# Substitutions in a minibinder against an archaeal HTH hxlR-type domain-containing protein

The target is an HTH hxlR-type domain-containing protein from Archaea.

Target sequence: MTKEQSEECHLLHSAWNDLTKVWTLPVIHALSLKQPARFNELKRRIQNISATSLAERLNELDQRKVVERKVYPETPPRVEYALTKKGMELSEILGGLADWVMKWDKPSNNTPRANDEKVRAAVRSK

Starting binder sequence: SRRSRADEEEDARLTREIRRLAPRARARARRIGPSGSSAAARRLRRTLITARFFEAAGPDDFDADSKRELLSNLRAVLA

In silico complex, binder last:
């Protein structure tokens, strides 16, 4: 393995280790839906995330320059979070992942809660 | 929806307590230093990250549940 290839492997491992932590992708996704956003707005968009986990993920994403903190000089100061240009590009990649999930894993034309009979029928036809 | 006076008073109380305890937790973290590796040191650092977001965002940007969580964590790490 060349020195350049070894450095690229380490870079990818570092990025993947951070980006695959629980809540990281949901935070990026929530911002992509509507930004800039306040802390509580993000927390409400991400089902079951704690304030501690959201703060940790935002701190990590800010350190990686995926998220930036925007401070507006109001009284009291208003702080909002937004994706950087780097974060917007990453969000687009994640949109492709979402498309892939919807293509392969979405149940066809039924609502499992509203039509349990259709779900059972689909299983039988396989 | 509109909050009751009791809810507003509780929210203000939570804010006061967080502001009172966070400096004490920061002082403890300075004594331990950045390389402390115990479970207690890790909990303290996580709690201080959350407190920093609370302080930056201001009291209106944290709901009461988030303030209760932060306050509970502050009390635990200072116990």
């Amino acid at each position: 393995m060349t020195k350049e290839q070894s450095e690229e492997c380490h870079l990818l491992h570092s990025a993947w280790n951070d980006l695959t932590k629980v809540w990281t992708l949901p935070v990026i996704h929530a911002l992509s839906l509507k930004q800039p956003a306040r802390f509580n707005e993000l927390k409400r968009r991400i089902q079951n995330i704690s304030a501690t986990s959201l703060a940790e993920r935002l701190n990590e994403l800010d350190q990686r320059k995926v998220v930036e903190r925007k401070v507006y000089p109001e009284t009291p100061p208003r702080v909002e979070y937004a994706l950087t240009k780097k974060g917007m590009e990453l969000s687009e990649i994640l949109g492709g992942l979402a498309d892939w999930v919807m293509k392969w894993d979405k149940p066809s034309n039924n609502t499992p809660r509203a039509n349990d009979e259709k779900v059972r029928a689909a299983v039988r036809s396989k | 929806s509109r909050r009751s006076r009791a809810d507003e008073e509780e929210d203000a109380r939570l804010t006061r307590e967080i502001r009172r305890l966070a400096p004490r937790a920061r002082a403890r973290a300075r004594r331990i230093g950045p390389s402390g590796s115990s479970a207690a040191a890790r909990r303290l650092r996580r709690t201080l990250i959350t407190a920093r977001f609370f302080e930056a965002a201001g009291p209106d940007d944290f709901d009461a549940d988030s303030k209760r969580e932060l306050l509970s964590n502050l009390r635990a790490v200072l116990a």

Every structure here is modeled, and every verdict on binding is a prediction drawn from those models, not a measurement.

## Variant 1: T50N+D61Q+E69W

If T50N+D61Q+E69W is made, the binder is predicted to bind the target far worse. In the starting binder, T50 rests against target T52 and A55, D61 forms a salt bridge with target R38, and E69 hydrogen-bonds to the backbone of target A51 and T52. Tryptophan cannot accept hydrogen bonds as a carboxylate does, but the variant has no reliable docked model, and any of the substitutions could be responsible. The starting design remains the running best.

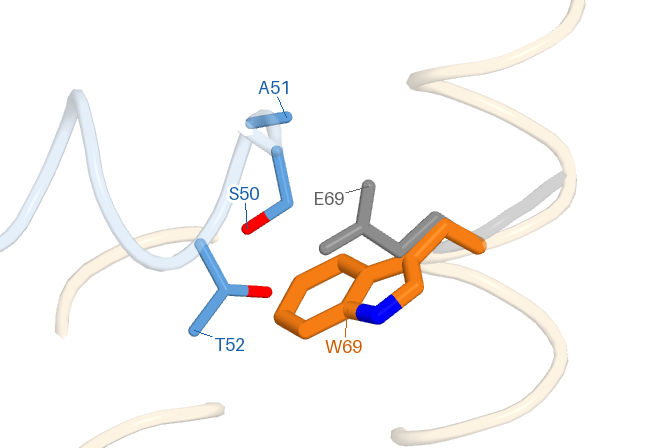
E69W laid onto the earlier design's pose, with the old side chain in gray, the new one in orange and target S50, A51 and T52 in blue. The close-ups each come from a single predicted structure, whose polar contacts are dashed; the discussion ignores those that don't recur across predictions.

## Variant 2: F53H+A56L+A57I

F53H+A56L+A57I in the binder is expected to lower affinity for the target. Binder F53, on helix 2, nestles among target F39, A55, L58, N59 and Y81. Histidine gains a hydrogen bond to target Y81 but no longer reaches L58 or N59. Binder L56 now meets target R69, and binder I57 meets target F39 and V79, while binder R52 loses its hydrogen bond to target N59. The added contacts may fail to offset a smaller, more polar ring, or the extra bulk may itself be a burden.

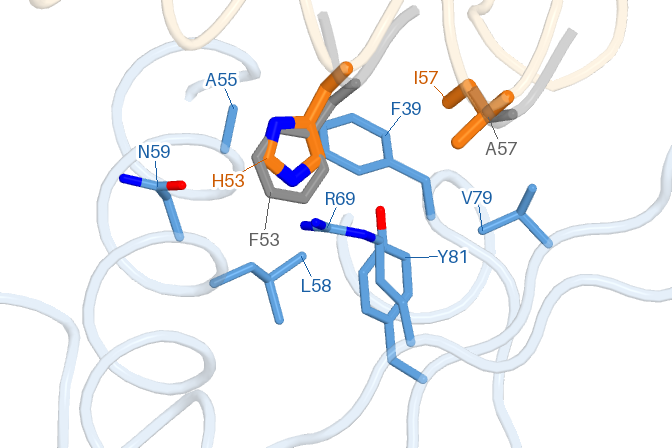
F53H and A57I beside target F39, A55, L58, N59, V79 and Y81.

## Variant 3: I49Q+F53T+F62L

I49Q+F53T+F62L — predicted call: worse. In the running best, binder I49 lies against target A55 and N59, and binder F53 and F62 both touch target F39. The variant cannot be placed with confidence, so its contacts are unknown. Removing both rings and making position 49 polar probably strips away too much hydrophobic surface.

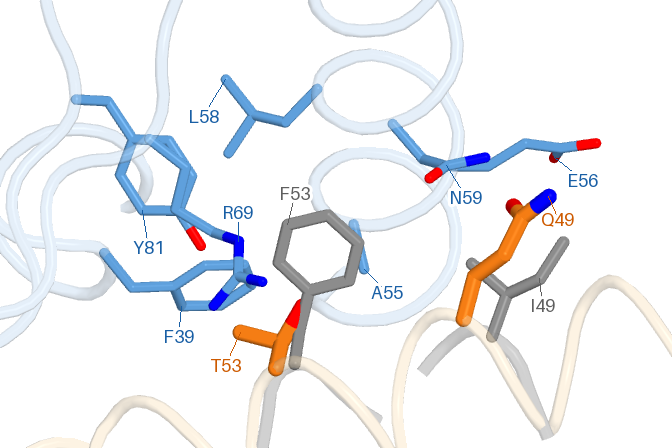
F53T and I49Q near target F39, A55, E56, L58, N59 and Y81.

## Variant 4: R2S

As for R2S, the binder ends up with about the same predicted affinity as before. Position 2 is on binder helix 1, and neither arginine nor serine makes lasting contact with the target there, which fits the neutral result. The substitution is not kept.

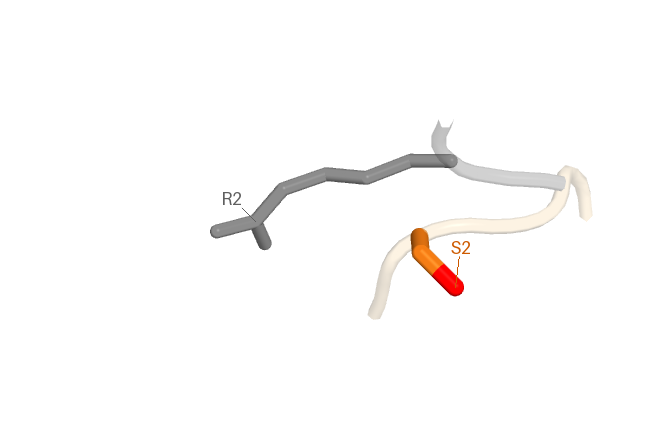
R2S, with no target residue near enough to draw.

## Variant 5: F53L+A56S+E69K

Here F53L+A56S+E69K is examined. Predicted binding to the target is greatly diminished by it, and no trustworthy complex emerges. Binder A56 only grazes target V79, so the other changes are likelier causes. Leucine lacks the flat ring of binder F53, and lysine puts a positively charged donor where binder E69 accepts hydrogen bonds from the target backbone.

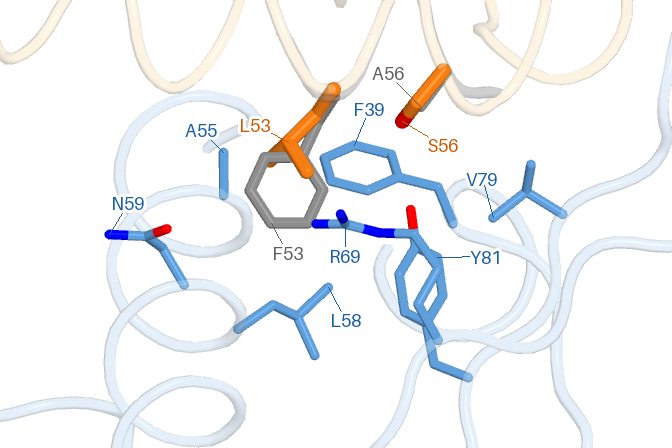
F53L and A56S laid onto the earlier design's pose, near target F39, A55, L58, V79 and Y81.

## Variant 6: F53P+D61N+D63S

F53P+D61N+D63S is worth a look, because it severely impairs modeled binding to the target. With the docking uncertain, the explanation rests on the old contacts. Proline removes the binder's ring at 53 and may distort helix 2, asparagine removes the charge that pairs with target R38, and serine shortens a loop residue that leans on target N40. The starting design is still the running best.

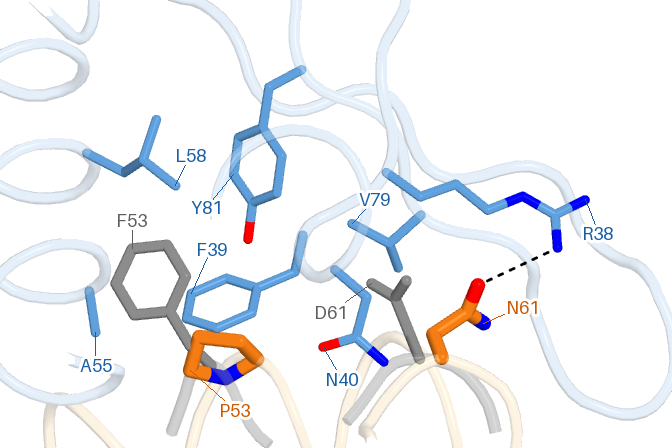
D61N and F53P with target R38, F39, N40, A55, L58 and Y81.

## Variant 7: G36S+F53Y+A76R

If G36S+F53Y+A76R is made, the binder is predicted to bind the target better. Binder Y53 keeps the phenylalanine's contacts with target F39, A55, L58, N59 and Y81, and adds a hydrogen bond to the backbone of target N59. Binder positions 36 and 76 have no stable target contact before or after. Tyrosine is therefore the likely contributor, offering the same ring plus a hydroxyl with a partner, though it is not tested alone. All three substitutions enter the running best.

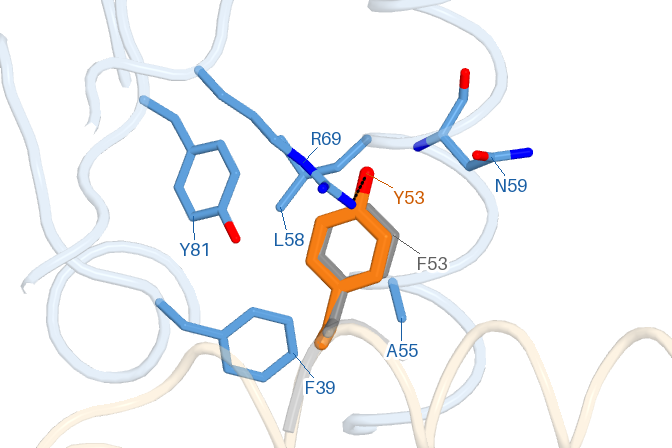
F53Y among target F39, A55, L58, N59 and Y81.

## Variant 8: A6D+A56L+D60E

A6D+A56L+D60E in the binder is expected to lower affinity for the target. Binder A56 brushes target P77 and V79, whereas leucine presses on target R69. Binder position 6 stays out of contact, position 60 gives up a faint touch on target N40, and binder D61 loses its backbone hydrogen bond to that same residue. A56L also appears in variant 2, which hints that leucine fits poorly here, but neither variant isolates it.

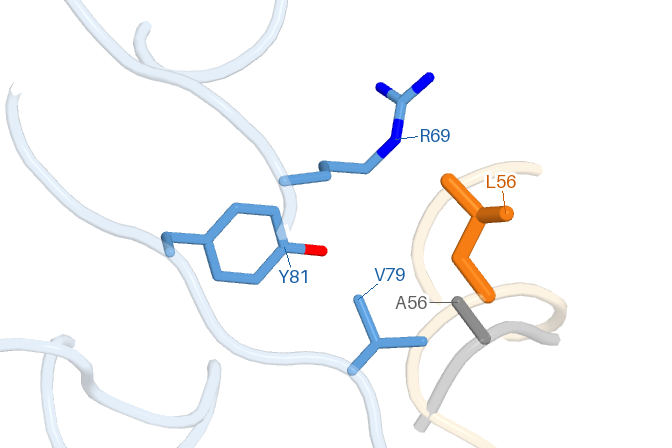
A56L beside target R69, V79 and Y81.

## Variant 9: R46I+Y53K+E69R

R46I+Y53K+E69R — predicted call: far worse. The model finds no dependable placement. Isoleucine cannot reproduce the salt bridge from binder R46 to target E56, and lysine brings charge to the largely hydrophobic site of binder Y53. Arginine reverses the charge of binder E69, which in the running best hydrogen-bonds to target S50, A51 and T52. Each is a plausible cause.

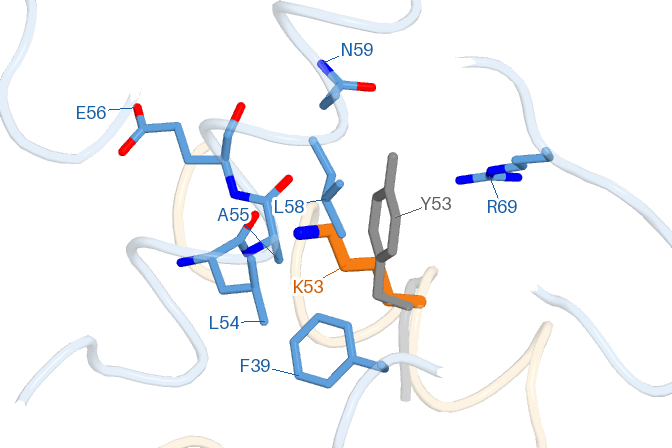
Y53K laid onto the earlier design's pose, near target F39, A55, L58 and N59.

## Variant 10: D7E

As for D7E, the binder ends up binding about as well as before in the prediction, and the running best is unchanged. Neither acid engages the target from this spot on helix 1. The backbone hydrogen bond between binder D61 and target N40 disappears here too, suggesting that its loss alone does not explain variant 8.

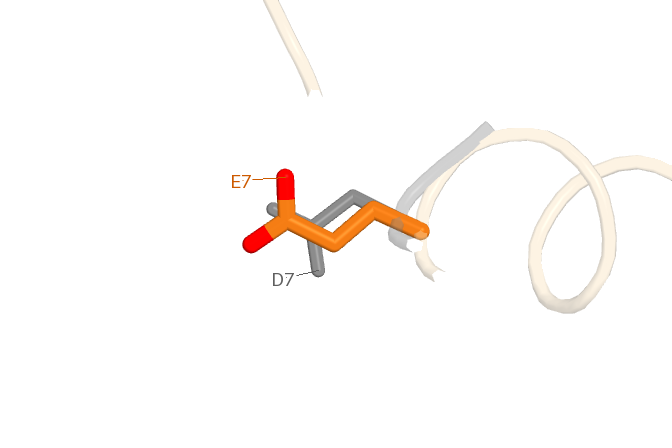
D7E, with no target residue close enough to show.

## Variant 11: R52D+F62Q+E69M

Here R52D+F62Q+E69M is examined. Computed binding to the target is sharply diminished by it. In the running best, binder R52 hydrogen-bonds to target N59 but sits near the like charge of target R69. Aspartate might ease that repulsion, yet glutamine replaces a ring that touches target F39, and methionine is a poor stand-in for the hydrogen bonding of binder E69. The bound arrangement is too uncertain to show which effect matters.

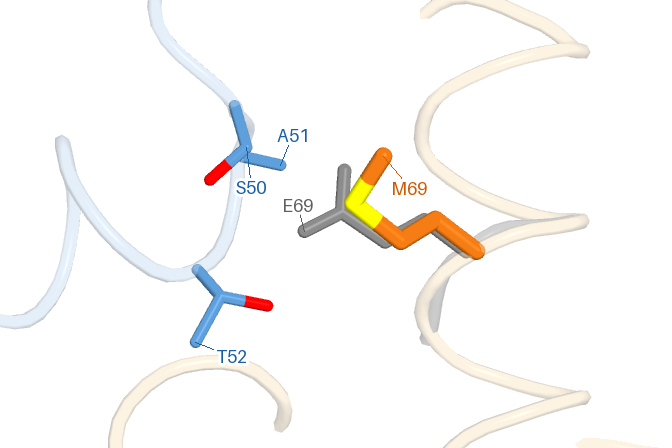
E69M laid onto the earlier design's pose, beside target S50, A51 and T52.

## Variant 12: Y53M

Y53M is worth a look, because on its own it greatly impairs predicted binding to the target. Methionine still reaches target F39, A55, L58 and N59, but loses the contact with Y81 and the hydrogen bond to the N59 backbone. The bond from binder R52 to target N59 also goes. A flexible hydrophobic chain apparently cannot replace the rigid ring and its hydroxyl.

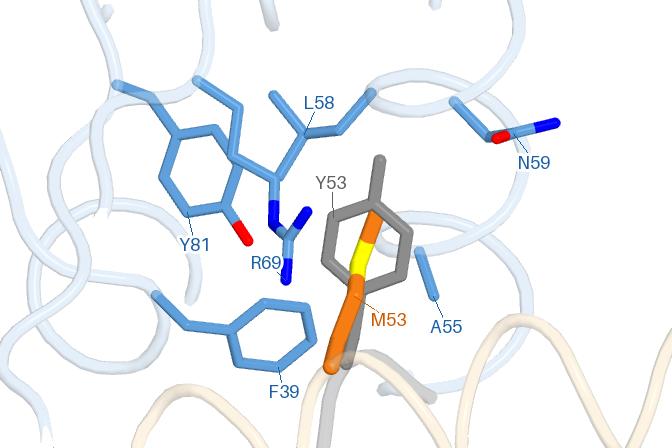
Y53M among target F39, A55, L58, N59 and Y81.

## Variant 13: R2S+T15V+R52S

If R2S+T15V+R52S is made, the binder is expected to bind the target better. Binder S52 has no persistent target contact, so the hydrogen bond to target N59 is gone, but so is the positive charge beside target R69. Relief of that repulsion is a reasonable explanation. R2S was neutral alone, while T15V, on helix 1 and out of contact, could still contribute indirectly. Although binder D61 loses its backbone bond to target N40, this variant becomes the running best.

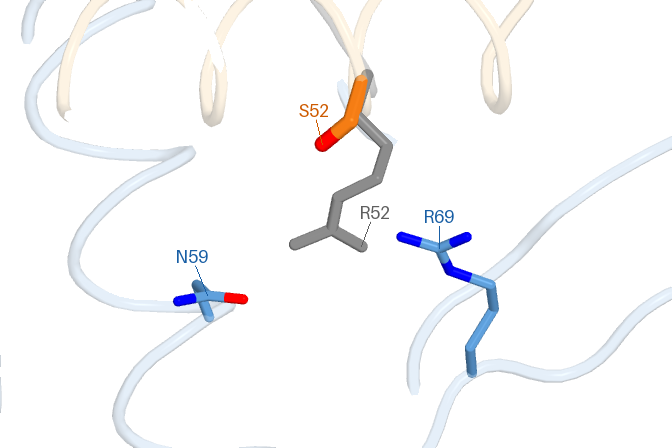
R52S next to target N59 and R69.

## Variant 14: R46Q+I49E+A57P

R46Q+I49E+A57P in the binder is expected to lower affinity for the target drastically. All three substitutions lie on helix 2, and no convincing complex is found. Glutamine cannot form the salt bridge with target E56, and glutamate puts a charge where isoleucine covers target A55 and N59. Together they may turn attraction to target E56 into repulsion, while proline may strain the helix.

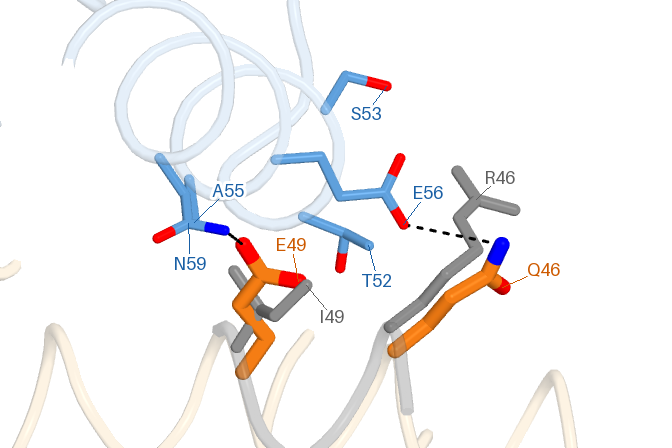
I49E and R46Q facing target T52, S53, A55, E56 and N59.

## Variant 15: Y53S

Y53S — predicted call: far worse. Of the tyrosine's partners, serine retains only target F39, and binder T50 also comes away from target T52 and A55. A hydroxyl seems to be of little use without the ring that fills the site and carries it to the backbone of target N59.

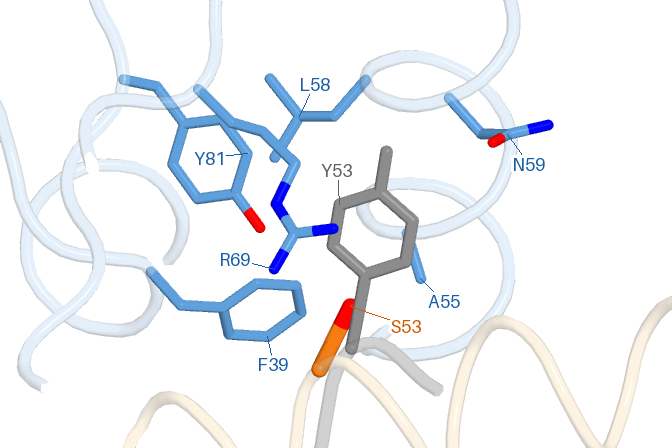
Y53S with target F39, A55, L58, N59 and Y81.

## Variant 16: A56V+D61E+E69M

As for A56V+D61E+E69M, the binder ends up with far weaker predicted binding and no well-defined position on the target. Valine adds bulk where binder A56 now sits against target V79. Glutamate keeps the charge of binder D61, but may be too long to engage both target R38 and the F39 backbone. Methionine again removes the carboxylate facing target A51 and T52, so the conservative D61E cannot be judged separately.

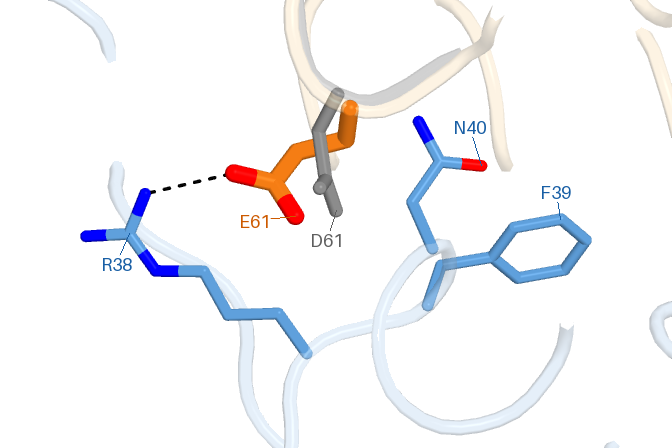
D61E beside target R38, F39 and N40.

## Variant 17: Y53P

Here Y53P is examined. Modeled binding to the target is strongly diminished by it. Proline touches target F39 and A55 but misses L58, N59 and Y81, and binder D61 loses its hydrogen bond to the target F39 backbone. New contacts appear, from binder I49, S52 and A57 to target E56, R69 and V79 respectively. They apparently cannot make up for the missing tyrosine and any strain in the helix.

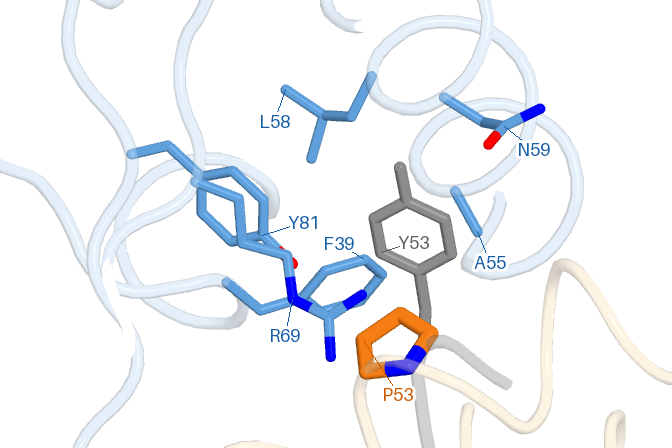
Y53P near target F39, A55, L58, N59 and Y81.

## Variant 18: A57G

A57G is worth a look, because it improves predicted binding to the target. Alanine at this helix 2 position only skims target F39, and glycine only skims target R38, P77 and V79, so direct contacts explain little. In the following loop, binder D61 now lies against target F39 and regains its backbone bond with target N40, while binder F62 leaves target A51. Glycine may let the loop settle more comfortably, though that backbone bond seemed dispensable earlier. A57G joins the running best.

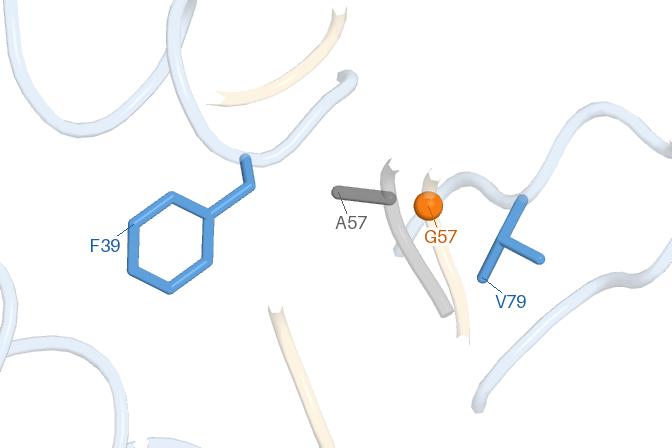
A57G near target F39 and V79.

## Variant 19: R46Q+T50K+S66Q

If R46Q+T50K+S66Q is made, the binder is predicted to bind the target far worse. Binder T50 fits against target A51, T52 and A55, where a long, charged lysine probably lacks room, and R46Q removes the charge paired with target E56. Binder S66, on helix 3, has only glancing contact with target K43 and A51. No reliable complex is available to check these ideas, and the substitutions are dropped.

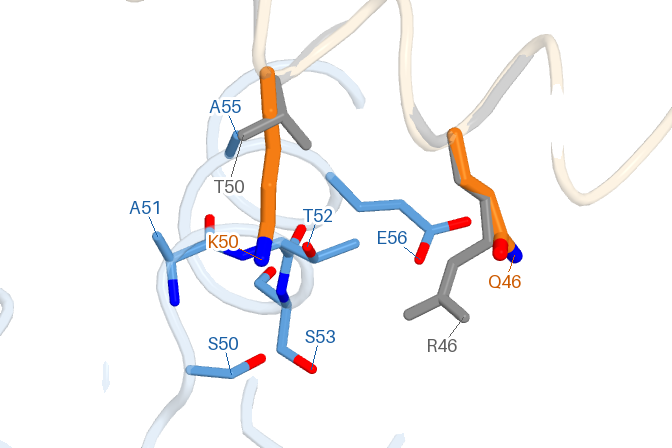
T50K and R46Q laid onto the earlier design's pose, facing target A51, T52, A55 and E56.

## The overall best design

The best design is variant 18, which carries R2S+T15V+G36S+R52S+F53Y+A57G+A76R. It is predicted to bind far better than the starting design, and its interface is modeled with confidence.

Final binder sequence: SSRSRADEEEDARLVREIRRLAPRARARARRIGPSSSSAAARRLRRTLITASYFEAGGPDDFDADSKRELLSNLRRVLA

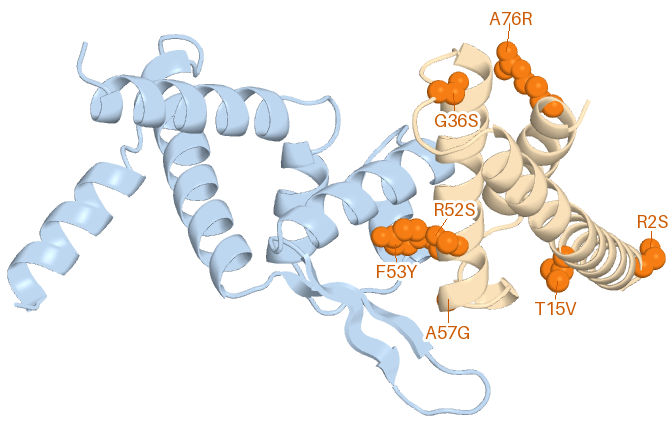
The whole final complex, with the target in pale blue, the binder in pale orange and the side chains that differ from the start as orange spheres.

## What this target wants from a binder

The predictions most clearly favor tyrosine at binder position 53, with its ring among target F39, A55, L58 and Y81 and a hydrogen bond to the N59 backbone. Methionine, serine and proline, each tested alone, are all predicted to bind far worse. Beside it, hydrophobic I49 and compact T50 on the binder cover the target helix around A55.

Around that center, the models favor keeping the polar anchors. Binder R46 pairs with target E56, binder D61 with target R38 and the F39 backbone, and binder D63 with target K43. Binder E69 accepts hydrogen bonds from target A51 and T52, binder N73 also bonds to target T52, and binder F62 adds a ring against target F39. Support for these positions, as for 49 and 50, comes from modeled contacts and at most from combined substitutions, so their individual weights are unknown.

At the edge, the predictions lean toward small binder residues: glycine at 57 and, less certainly, serine at 52 and alanine at 56. They argue against proline in helix 2, positive charge next to target R69, charged residues at binder 49 or 50, and removing the binder's carboxylates at 61 and 69.